Engineer: The target is a DUF7147 domain-containing protein from Bacillales, with this sequence: MDTQRFIELGEGFGDVFELCELIRTNRSRICRAFILEKDAAEEAVSLAVALFPAGGGHFMPVYICREGIRAGSARQRMFTDALDEAGAGPVTLKVRPSSVFGSPEEYYRHLTGVLRANRLLPAPELMLRARRQMPPL

The starting antibody Fv, numbered sequentially along each chain, is: VH: EVQLQESGPSLVKPSQTLSLTCSVTGDIGIFDLWNWIRKFPGNKLEYMGYITFRGYTKYNPSLKSRISITRDTSKNQYYLQLNSVTTEDTATYYCAREGESNYLDYWGQGTTLTVSS VL: DVLMTQTPLSLPVSLGDQASISCRSSQSSEEYGGKNNFEWYLQKPGQSPKLLIYKISNRFSGVPDRFSGSGSGTDFTLKISRVEAEDLGVYYCFQIGRHTDTFGAGTKLELK

A model of the two together, with the target as the first chain:
């Protein structure tokens, strides 16, 4: 069971307004924000914010504007300015582009693994869940 | 292409509010930032702030108690208000577009506003 | 607060001279909002400022190749290989910052 779930915004064209609104309205839930550098030669980035689960929630949403964003663009500036207003800042990482993966689900499993391995997202609480084993459905 | 033009009064008395309009024509992107900059006598430039298409603003902290930037997207107009002005607010005021890159590629002609009794 | 120190404030030249203008920022260009957010503007008498250089070293469309920008971190330089009469005016550096964007104080390029 994954504790993170990527949620794409902007119908594939980086609707940063929605991402910025999520940042502004969820300040206390911000776990981590990311600038994901996909290709040094292409100046493309993805922008993401991971939020702690909502009250009673079972997963950490990771809202992402995956495509259509150039590094050093007005859209990237809107994102960093919204984070700064919220008292947060992004972590920048180089990542593989989504085009080398067979599906969005495969890509987001890869991103989850990379971010957990770098200790930028929490790992699953498997020991706690084992002690409080979920009922069968 | 985009064209910008500032308009408003050329004279305001101390303690009043200055109000300027930036009128924009041409191809406008919804992710563009609409910036205000002023030039003082002696050629010093000061960045004042921006507004987005959705109405979100960022202001220079030195001005944030007095400044308001607003817009009317149906008219493609962006408005600057600066409250409680003094003679130190005498300047030429510019609006400028910030587009796909974080640079100011289109500027208005500027409008000179004098604060004097 | 970002401190931007631009030098010199006045640069008298003869036509054909090489000119060099420097800016130093208290905030690294790599610390906020994306790398390389550093620009140069020229304001000629009676005109609005115009972009010359963006992202440290890229010439804006229509800018002659006698203009070049360089630098990294906190130190940046604009060079003009051979000054022409149309180059006279006030040059400003500009950096996107955490709390606000900051112009340098300006360098007036003028004839001796």
């Amino acid at each position: 069971m994954d504790t993170q779930r990527f949620i794409e915004l902007g119908e594939g064209f980086g609707d940063v307004f929605e991402l910025c609104e999520l940042i502004r309205t969820n300040r206390s839930r911000i776990c981590r924000a990311f600038i994901l550098e996909k290709d040094a030669a292409e100046e493309a980035v993805s922008l993401a914010v991971a939020l702690f689960p909502a009250g009673g929630g079972h997963f950490m949403p990771v809202y992402i504007c995956r495509e259509g964003i150039r590094a050093g663009s007005a859209r990237q500036r809107m994102f960093t300015d919204a984070l700064d207003e919220a008292g947060a800042g992004p972590v920048t990482l180089k990542v593989r582009p989504s085009s080398v993966f067979g599906s969005p689900e495969e890509y987001y499993r890869h991103l989850t693994g990379v971010l957990r391995a770098n200790r930028l997202l929490p790992a699953p609480e498997l020991m706690l869940r084992a002690r409080r084993q979920m009922p069968p459905l | 292409e985009v064209q910008l033009q500032e308009s408003g009064p050329s004279l305001v008395k101390p303690s009043q509010t200055l109000s300027l309009t930036c009128s924009v024509t041409g191809d406008i992107g919804i992710f563009d930032l609409w910036n205000w900059i002023r030039k003082f006598p002696g050629n010093k430039l000061e960045y004042m702030g921006y507004i987005t298409f959705r109405g979100y603003t960022k202001y220079n902290p030195s001005l944030k108690s007095r400044i308001s930037i607003t817009r009317d997207t149906s008219k493609n107009q962006y408005y600057l208000q600066l409250n409680s002005v003094t003679t130190e607010d005498t300047a030429t005021y510019y609006c400028a577009r910030e587009g796909e890159s974080n640079y100011l590629d289109y500027w208005g002609q500027g409008t000179t506003l004098t604060v004097s009794s | 607060d970002v401190l931007m120190t631009q030098t010199p404030l006045s640069l008298p030249v003869s036509l054909g001279d090489q000119a060099s203008i420097s800016c130093r920022s208290s905030q690294s260009s790599e610390e906020y909002g994306g790398k390389n957010n550093f620009e140069w503007y020229l304001q000629k008498p009676g005109q609005s400022p115009k972009l010359l250089i963006y992202k440290i070293s890229n010439r804006f469309s229509g800018v002659p190749d006698r203009f070049s920008g360089s630098g990294s971190g906190t130190d940046f330089t604009l060079k003009i290989s051979r000054v022409e009469a149309e180059d006279l005016g006030v040059y400003y550096c500009f950096q996107i910052g955490r709390h606000t964007d900051t112009f340098g104080a300006g360098t007036k390029l003028e004839l001796k």

Analyst: All structures and binding changes here come from computation, not from laboratory measurement.

Engineer: Does heavy-chain p.Phe31Tyr give better affinity than the starting design, our baseline?

Analyst: No, predicted affinity is about equal. In CDR-H1, Phe31 packs against target Phe17, Arg75 and Met78. Tyrosine keeps all three contacts and adds a hydrogen bond to the target's Gly14 backbone, while heavy-chain Tyr47 loses its bond to target Arg77. Either ring seems to suit this largely hydrophobic patch. The baseline stays.

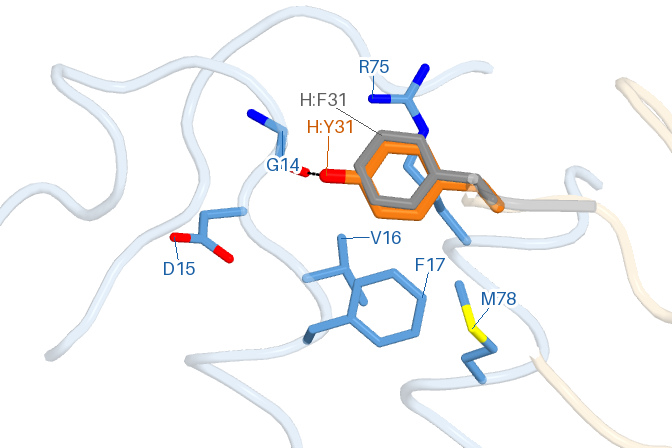
Heavy-chain p.Phe31Tyr near target Gly14, Phe17, Arg75 and Met78, with the old side chain gray, the new one orange and target residues blue. Each close-up shows one of several predicted models, with close polar atoms joined by dashes; only those that persist from model to model count as bonds in the text.

Engineer: True or false: heavy-chain p.Phe31Leu with p.Gly99Ala strengthens binding.

Analyst: False; predicted binding gets much weaker. Gly99 in CDR-H3 only grazes target Ala74, and the variant has no reliable pose from which to read new contacts. Leucine may cover the Phe17 patch less well than a ring, or alanine may strain CDR-H3, but the two effects cannot be separated. Neither is kept.

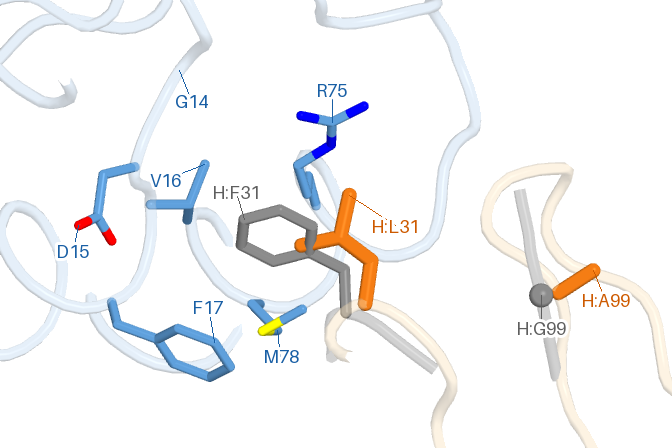
Heavy-chain p.Phe31Leu and p.Gly99Ala, overlaid on the baseline pose near target Phe17, Arg75 and Met78.

Engineer: Is heavy-chain p.Tyr50Phe an upgrade or a downgrade?

Analyst: A large predicted downgrade. Tyr50 in CDR-H2 lies against target Arg77 and hydrogen-bonds to target Asp81. With phenylalanine, the complex cannot be placed with confidence. Only the hydroxyl is removed, which suggests that its bond to the acidic side chain is important. Tyr50 stays.

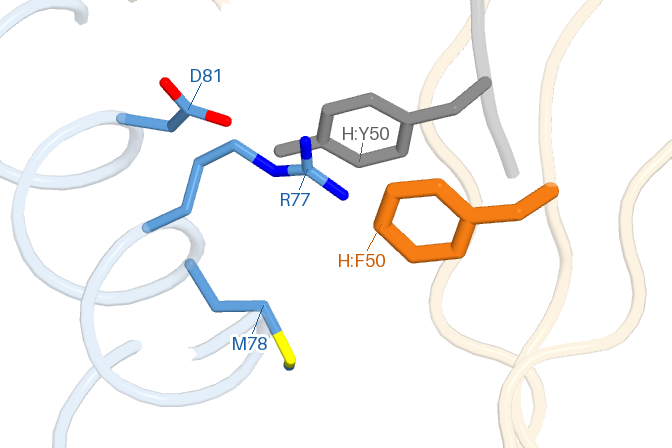
Heavy-chain p.Tyr50Phe beside target Arg77, Met78 and Asp81.

Engineer: If the baseline acquires heavy-chain p.Phe31Tyr and p.Lys58Arg, which way does binding move?

Analyst: Sharply downward, in the prediction. Lys58 in CDR-H2 forms a salt bridge with target Asp81 while lying close to the positive target Arg77. No dependable pose emerges for the variant. Since p.Phe31Tyr alone is neutral, suspicion falls on arginine, whose bulkier charged group may fit poorly so near Arg77. The pair is dropped.

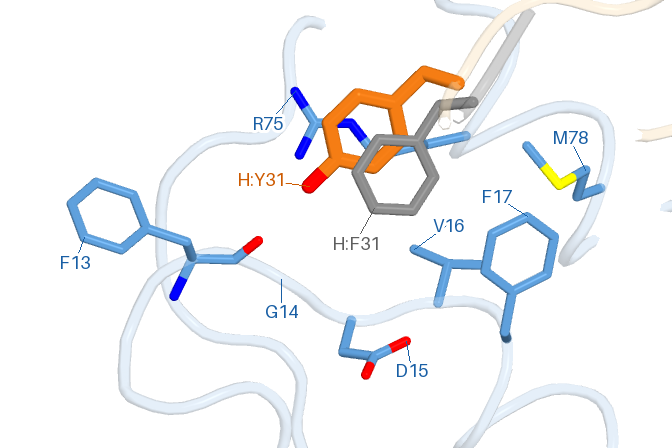
Heavy-chain p.Phe31Tyr, overlaid on the baseline pose near target Phe17, Arg75 and Met78.

Engineer: Categorise heavy-chain p.Ile30Lys with p.Tyr50Lys: affinity-enhancing, reducing or neutral.

Analyst: Strongly affinity-reducing, as modelled. Ile30 in CDR-H1 only brushes target Phe17, whereas Tyr50 engages target Arg77 and Asp81. The variant's placement is too uncertain to show contacts. Lysine at 50 removes both ring and hydroxyl and could put a positive charge beside Arg77. That fits the earlier sensitivity there, though Lys30 may contribute. Both are discarded.

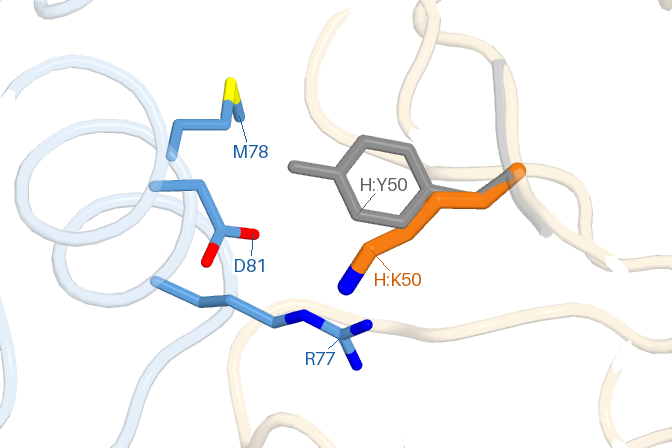
Heavy-chain p.Tyr50Lys, overlaid on the baseline pose beside target Arg77, Met78 and Asp81.

Engineer: Does light-chain p.Gly33Leu with p.Lys35Val improve on the baseline's affinity?

Analyst: Yes, predicted affinity is better. Both sit in CDR-L1. Leu33 preserves the glycine's backbone hydrogen bond to target Gln76. Lys35 hardly reaches target Glu37, whereas Val35 packs against target Ala71. The heavy chain gives up Tyr47's bond and Glu98's packing with target Arg77, and Glu100's packing with target Arg70. Added nonpolar surface plausibly outweighs those losses, but neither substitution can take the credit alone. This becomes the baseline.

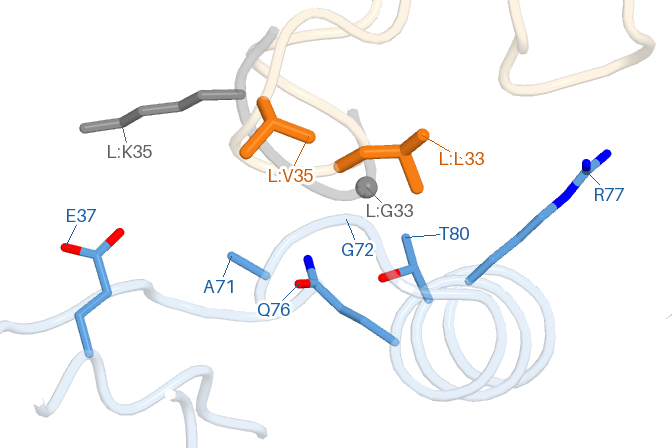
Light-chain p.Gly33Leu and p.Lys35Val near target Glu37, Ala71, Gly72 and Gln76.

Engineer: True or false: light-chain p.Tyr32Ser strengthens binding.

Analyst: False; binding is predicted to weaken greatly. Tyr32 in CDR-L1 rests on target Thr80 and Asp84 and hydrogen-bonds to Asp81. Serine makes no lasting contact, presumably because it is too short to bring its hydroxyl to the helix. Light-chain Arg98 also stops packing on target Asp84. New contacts elsewhere, including a bond from light-chain His99 to that aspartate, do not compensate. Tyr32 stays.

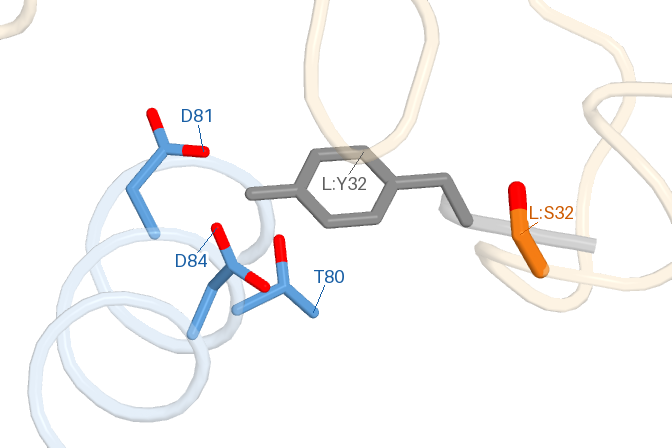
Light-chain p.Tyr32Ser facing target Thr80, Asp81 and Asp84.

Engineer: Is heavy-chain p.Phe31Tyr with light-chain p.Ile96Thr an upgrade or a downgrade?

Analyst: A steep downgrade, by prediction. Ile96 in CDR-L3 packs on target Arg77, which the smaller, more polar threonine scarcely meets. The binder shifts position. Tyr31 bonds to the target's Gly14 backbone and keeps Phe17 and Arg75, but lacks the contacts with Asp15, Val16 and Met78 that Phe31 has in this baseline. Tyrosine's earlier neutrality points toward threonine as the cause, though that change is not isolated. Neither is adopted.

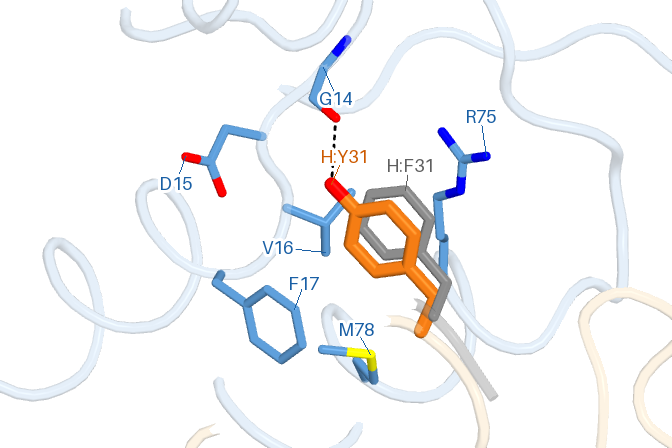
Heavy-chain p.Phe31Tyr near target Gly14, Val16, Phe17, Arg75 and Met78.

Engineer: Suppose the baseline acquires heavy-chain p.Thr52Phe. Where does binding go?

Analyst: Far downward, most likely. Thr52 in CDR-H2 packs on target Phe17 and Met78. Phenylalanine touches the same pair, but heavy-chain Phe31 loses both and picks up target Phe13. The new ring appears to crowd its neighbour out of a patch they share, so more hydrophobic bulk need not mean better packing. Thr52 remains.

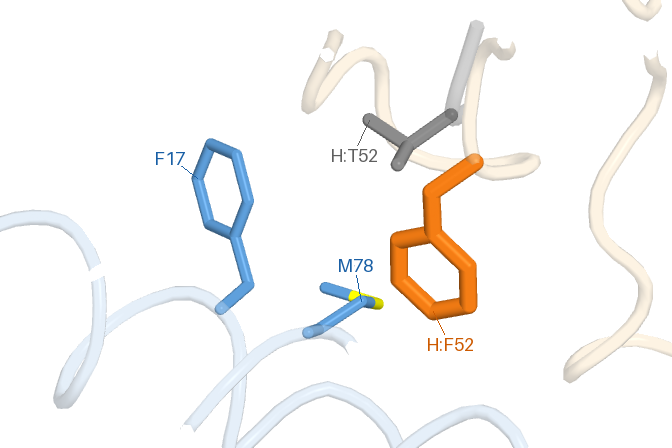
Heavy-chain p.Thr52Phe against target Phe17 and Met78.

Engineer: How would you categorise heavy-chain p.Phe31Gly?

Analyst: Affinity-reducing, in the model. Phe31 spans target Asp15, Val16, Phe17, Arg75 and Met78, while glycine only skims Ala74 and Met78. Leaving that surface uncovered probably explains the loss. It is milder than with p.Phe31Leu plus p.Gly99Ala, hinting that the missing ring is not the whole story in that variant. Phe31 is retained.

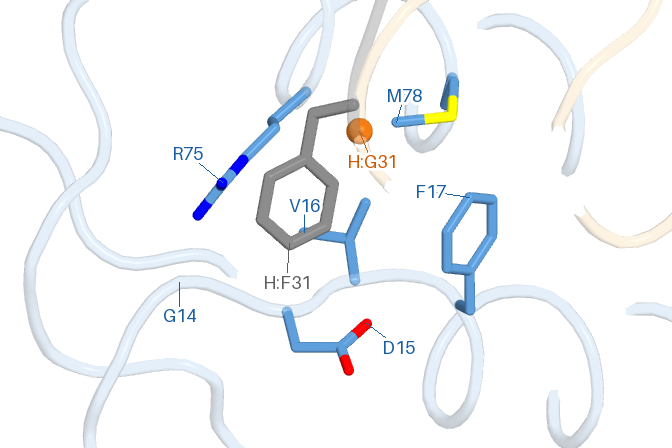
Heavy-chain p.Phe31Gly near target Asp15, Val16, Phe17, Arg75 and Met78.

Engineer: Does light-chain p.Glu30Ala give better affinity than the baseline?

Analyst: Yes, computed affinity improves. Neither residue at this CDR-L1 position makes steady contact with the target, so the effect looks indirect. Nearby light-chain Tyr32 gains a hydrogen bond to target Arg77 and packs on Arg77 and Asp81, letting go of Asp84. Light-chain Ile96 stops packing on Arg77. Removing the glutamate may let the loop seat its tyrosine better. This is the new baseline.

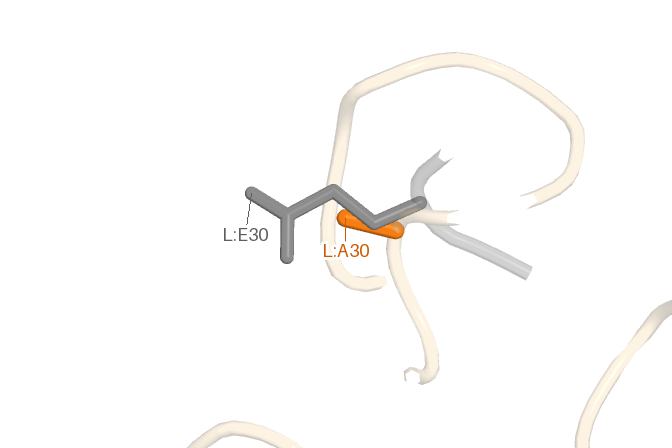
Light-chain p.Glu30Ala, with no target residue close enough to be drawn.

Engineer: True or false: heavy-chain p.Phe53Tyr strengthens binding.

Analyst: False; predicted binding is essentially unchanged. Both rings at this CDR-H2 position make only glancing contact with target Phe17, and the added hydroxyl finds no target partner. The position seems peripheral, and the baseline stands.

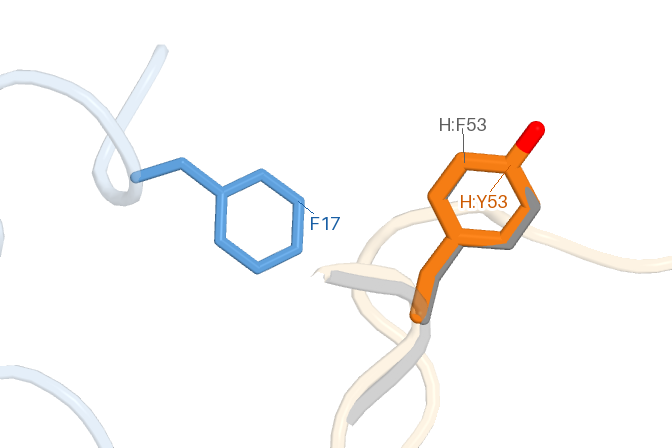
Heavy-chain p.Phe53Tyr near target Phe17.

Engineer: On this baseline, is light-chain p.Tyr32Ser an upgrade or a downgrade?

Analyst: Again a large predicted downgrade. Tyr32 now hydrogen-bonds to target Arg77 and Asp81 and packs on both and on Thr80. Serine keeps none of this, and light-chain Leu33 loses its packing on target Gly72, Gln76 and Arg77, so the tyrosine seems to support its neighbour too. Heavy-chain Tyr47 regains its bond to target Arg77, but that and other new contacts do not rescue the variant. Tyr32 is kept.

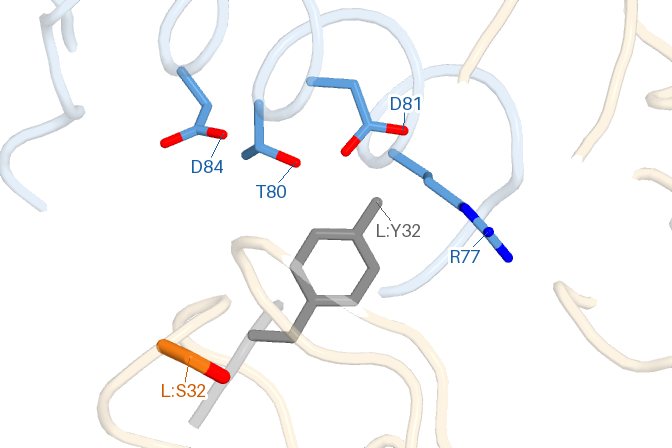
Light-chain p.Tyr32Ser facing target Arg77, Thr80, Asp81 and Asp84.

Engineer: If the baseline acquires heavy-chain p.Phe31Tyr and light-chain p.Asn36Asp, which way does binding move?

Analyst: Probably nowhere; the prediction stays flat. Tyr31 keeps the packing on target Phe17, Arg75 and Met78, and its bond to the Gly14 backbone again brings no evident gain. Light-chain position 36, in CDR-L1, has no stable target contact as either residue, so the new charge apparently has little to act on. Neither is carried forward.

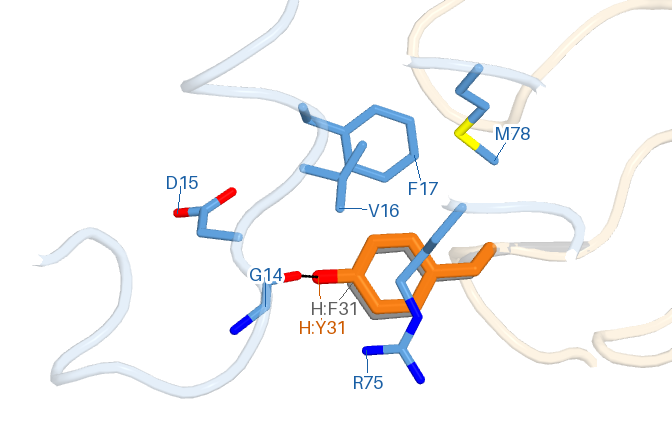
Heavy-chain p.Phe31Tyr beside target Gly14, Phe17, Arg75 and Met78.

Engineer: Categorise light-chain p.Arg98Tyr with p.Asp101Gly.

Analyst: Heavily affinity-reducing, as predicted. In CDR-L3, Arg98 forms a salt bridge with target Asp84, and Asp101 forms one with target Arg77. Tyrosine barely reaches Asp84, and glycine has no steady contact. Heavy-chain Lys58 switches its salt bridge from target Asp81 to Asp84, and light-chain Tyr32 loses its bond to target Arg77. Lost charge pairing is the likely cause, although each substitution's share is unknown. Both are left out.

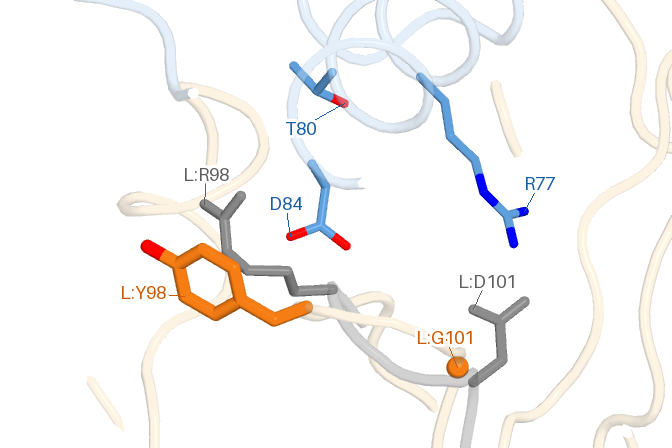
Light-chain p.Arg98Tyr and p.Asp101Gly near target Arg77, Thr80 and Asp84.

Engineer: Which design is best overall?

Analyst: The one carrying light-chain p.Glu30Ala, p.Gly33Leu and p.Lys35Val, which is predicted to bind far better than the start, with a confidently modelled interface.

Its sequence is: VH: EVQLQESGPSLVKPSQTLSLTCSVTGDIGIFDLWNWIRKFPGNKLEYMGYITFRGYTKYNPSLKSRISITRDTSKNQYYLQLNSVTTEDTATYYCAREGESNYLDYWGQGTTLTVSS VL: DVLMTQTPLSLPVSLGDQASISCRSSQSSAEYLGVNNFEWYLQKPGQSPKLLIYKISNRFSGVPDRFSGSGSGTDFTLKISRVEAEDLGVYYCFQIGRHTDTFGAGTKLELK

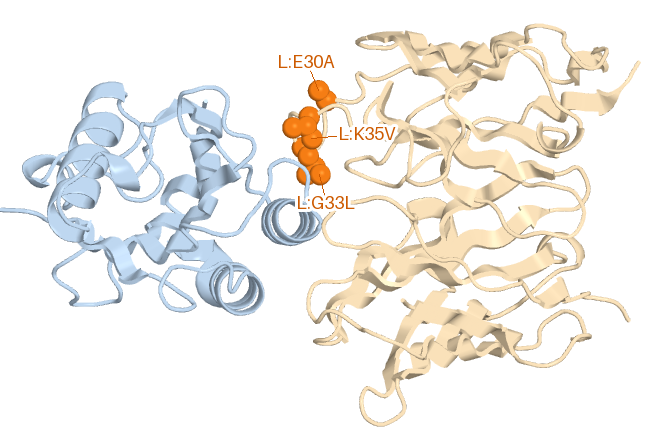
The whole final complex, with the target pale blue, the binder pale orange and side chains that differ from the start as orange spheres.

Engineer: What does this target want from a binder?

Analyst: The predictions favor matching the charges along its helix. Target Arg77 pairs with heavy-chain Glu98 and light-chain Asp101, target Asp81 with heavy-chain Lys58, and target Asp84 with light-chain Arg98. Heavy-chain Tyr50 and light-chain Tyr32 each offer a ring to target Arg77 and a hydrogen bond to Asp81.

At the target's Phe17 and Met78 patch, they favor phenylalanine or tyrosine at heavy-chain 31, with a small residue such as threonine at 52. In CDR-L1, they favor alanine at 30 and, as a pair, leucine at 33 and valine at 35, covering target Ala71, Gly72 and Gln76.

They argue against replacing heavy-chain Tyr50 or light-chain Tyr32, crowding heavy-chain 52 or stripping the ring from heavy-chain 31. On evidence from paired substitutions, they also disfavor removing the CDR-L3 charges, arginine at heavy-chain 58 and threonine at light-chain 96.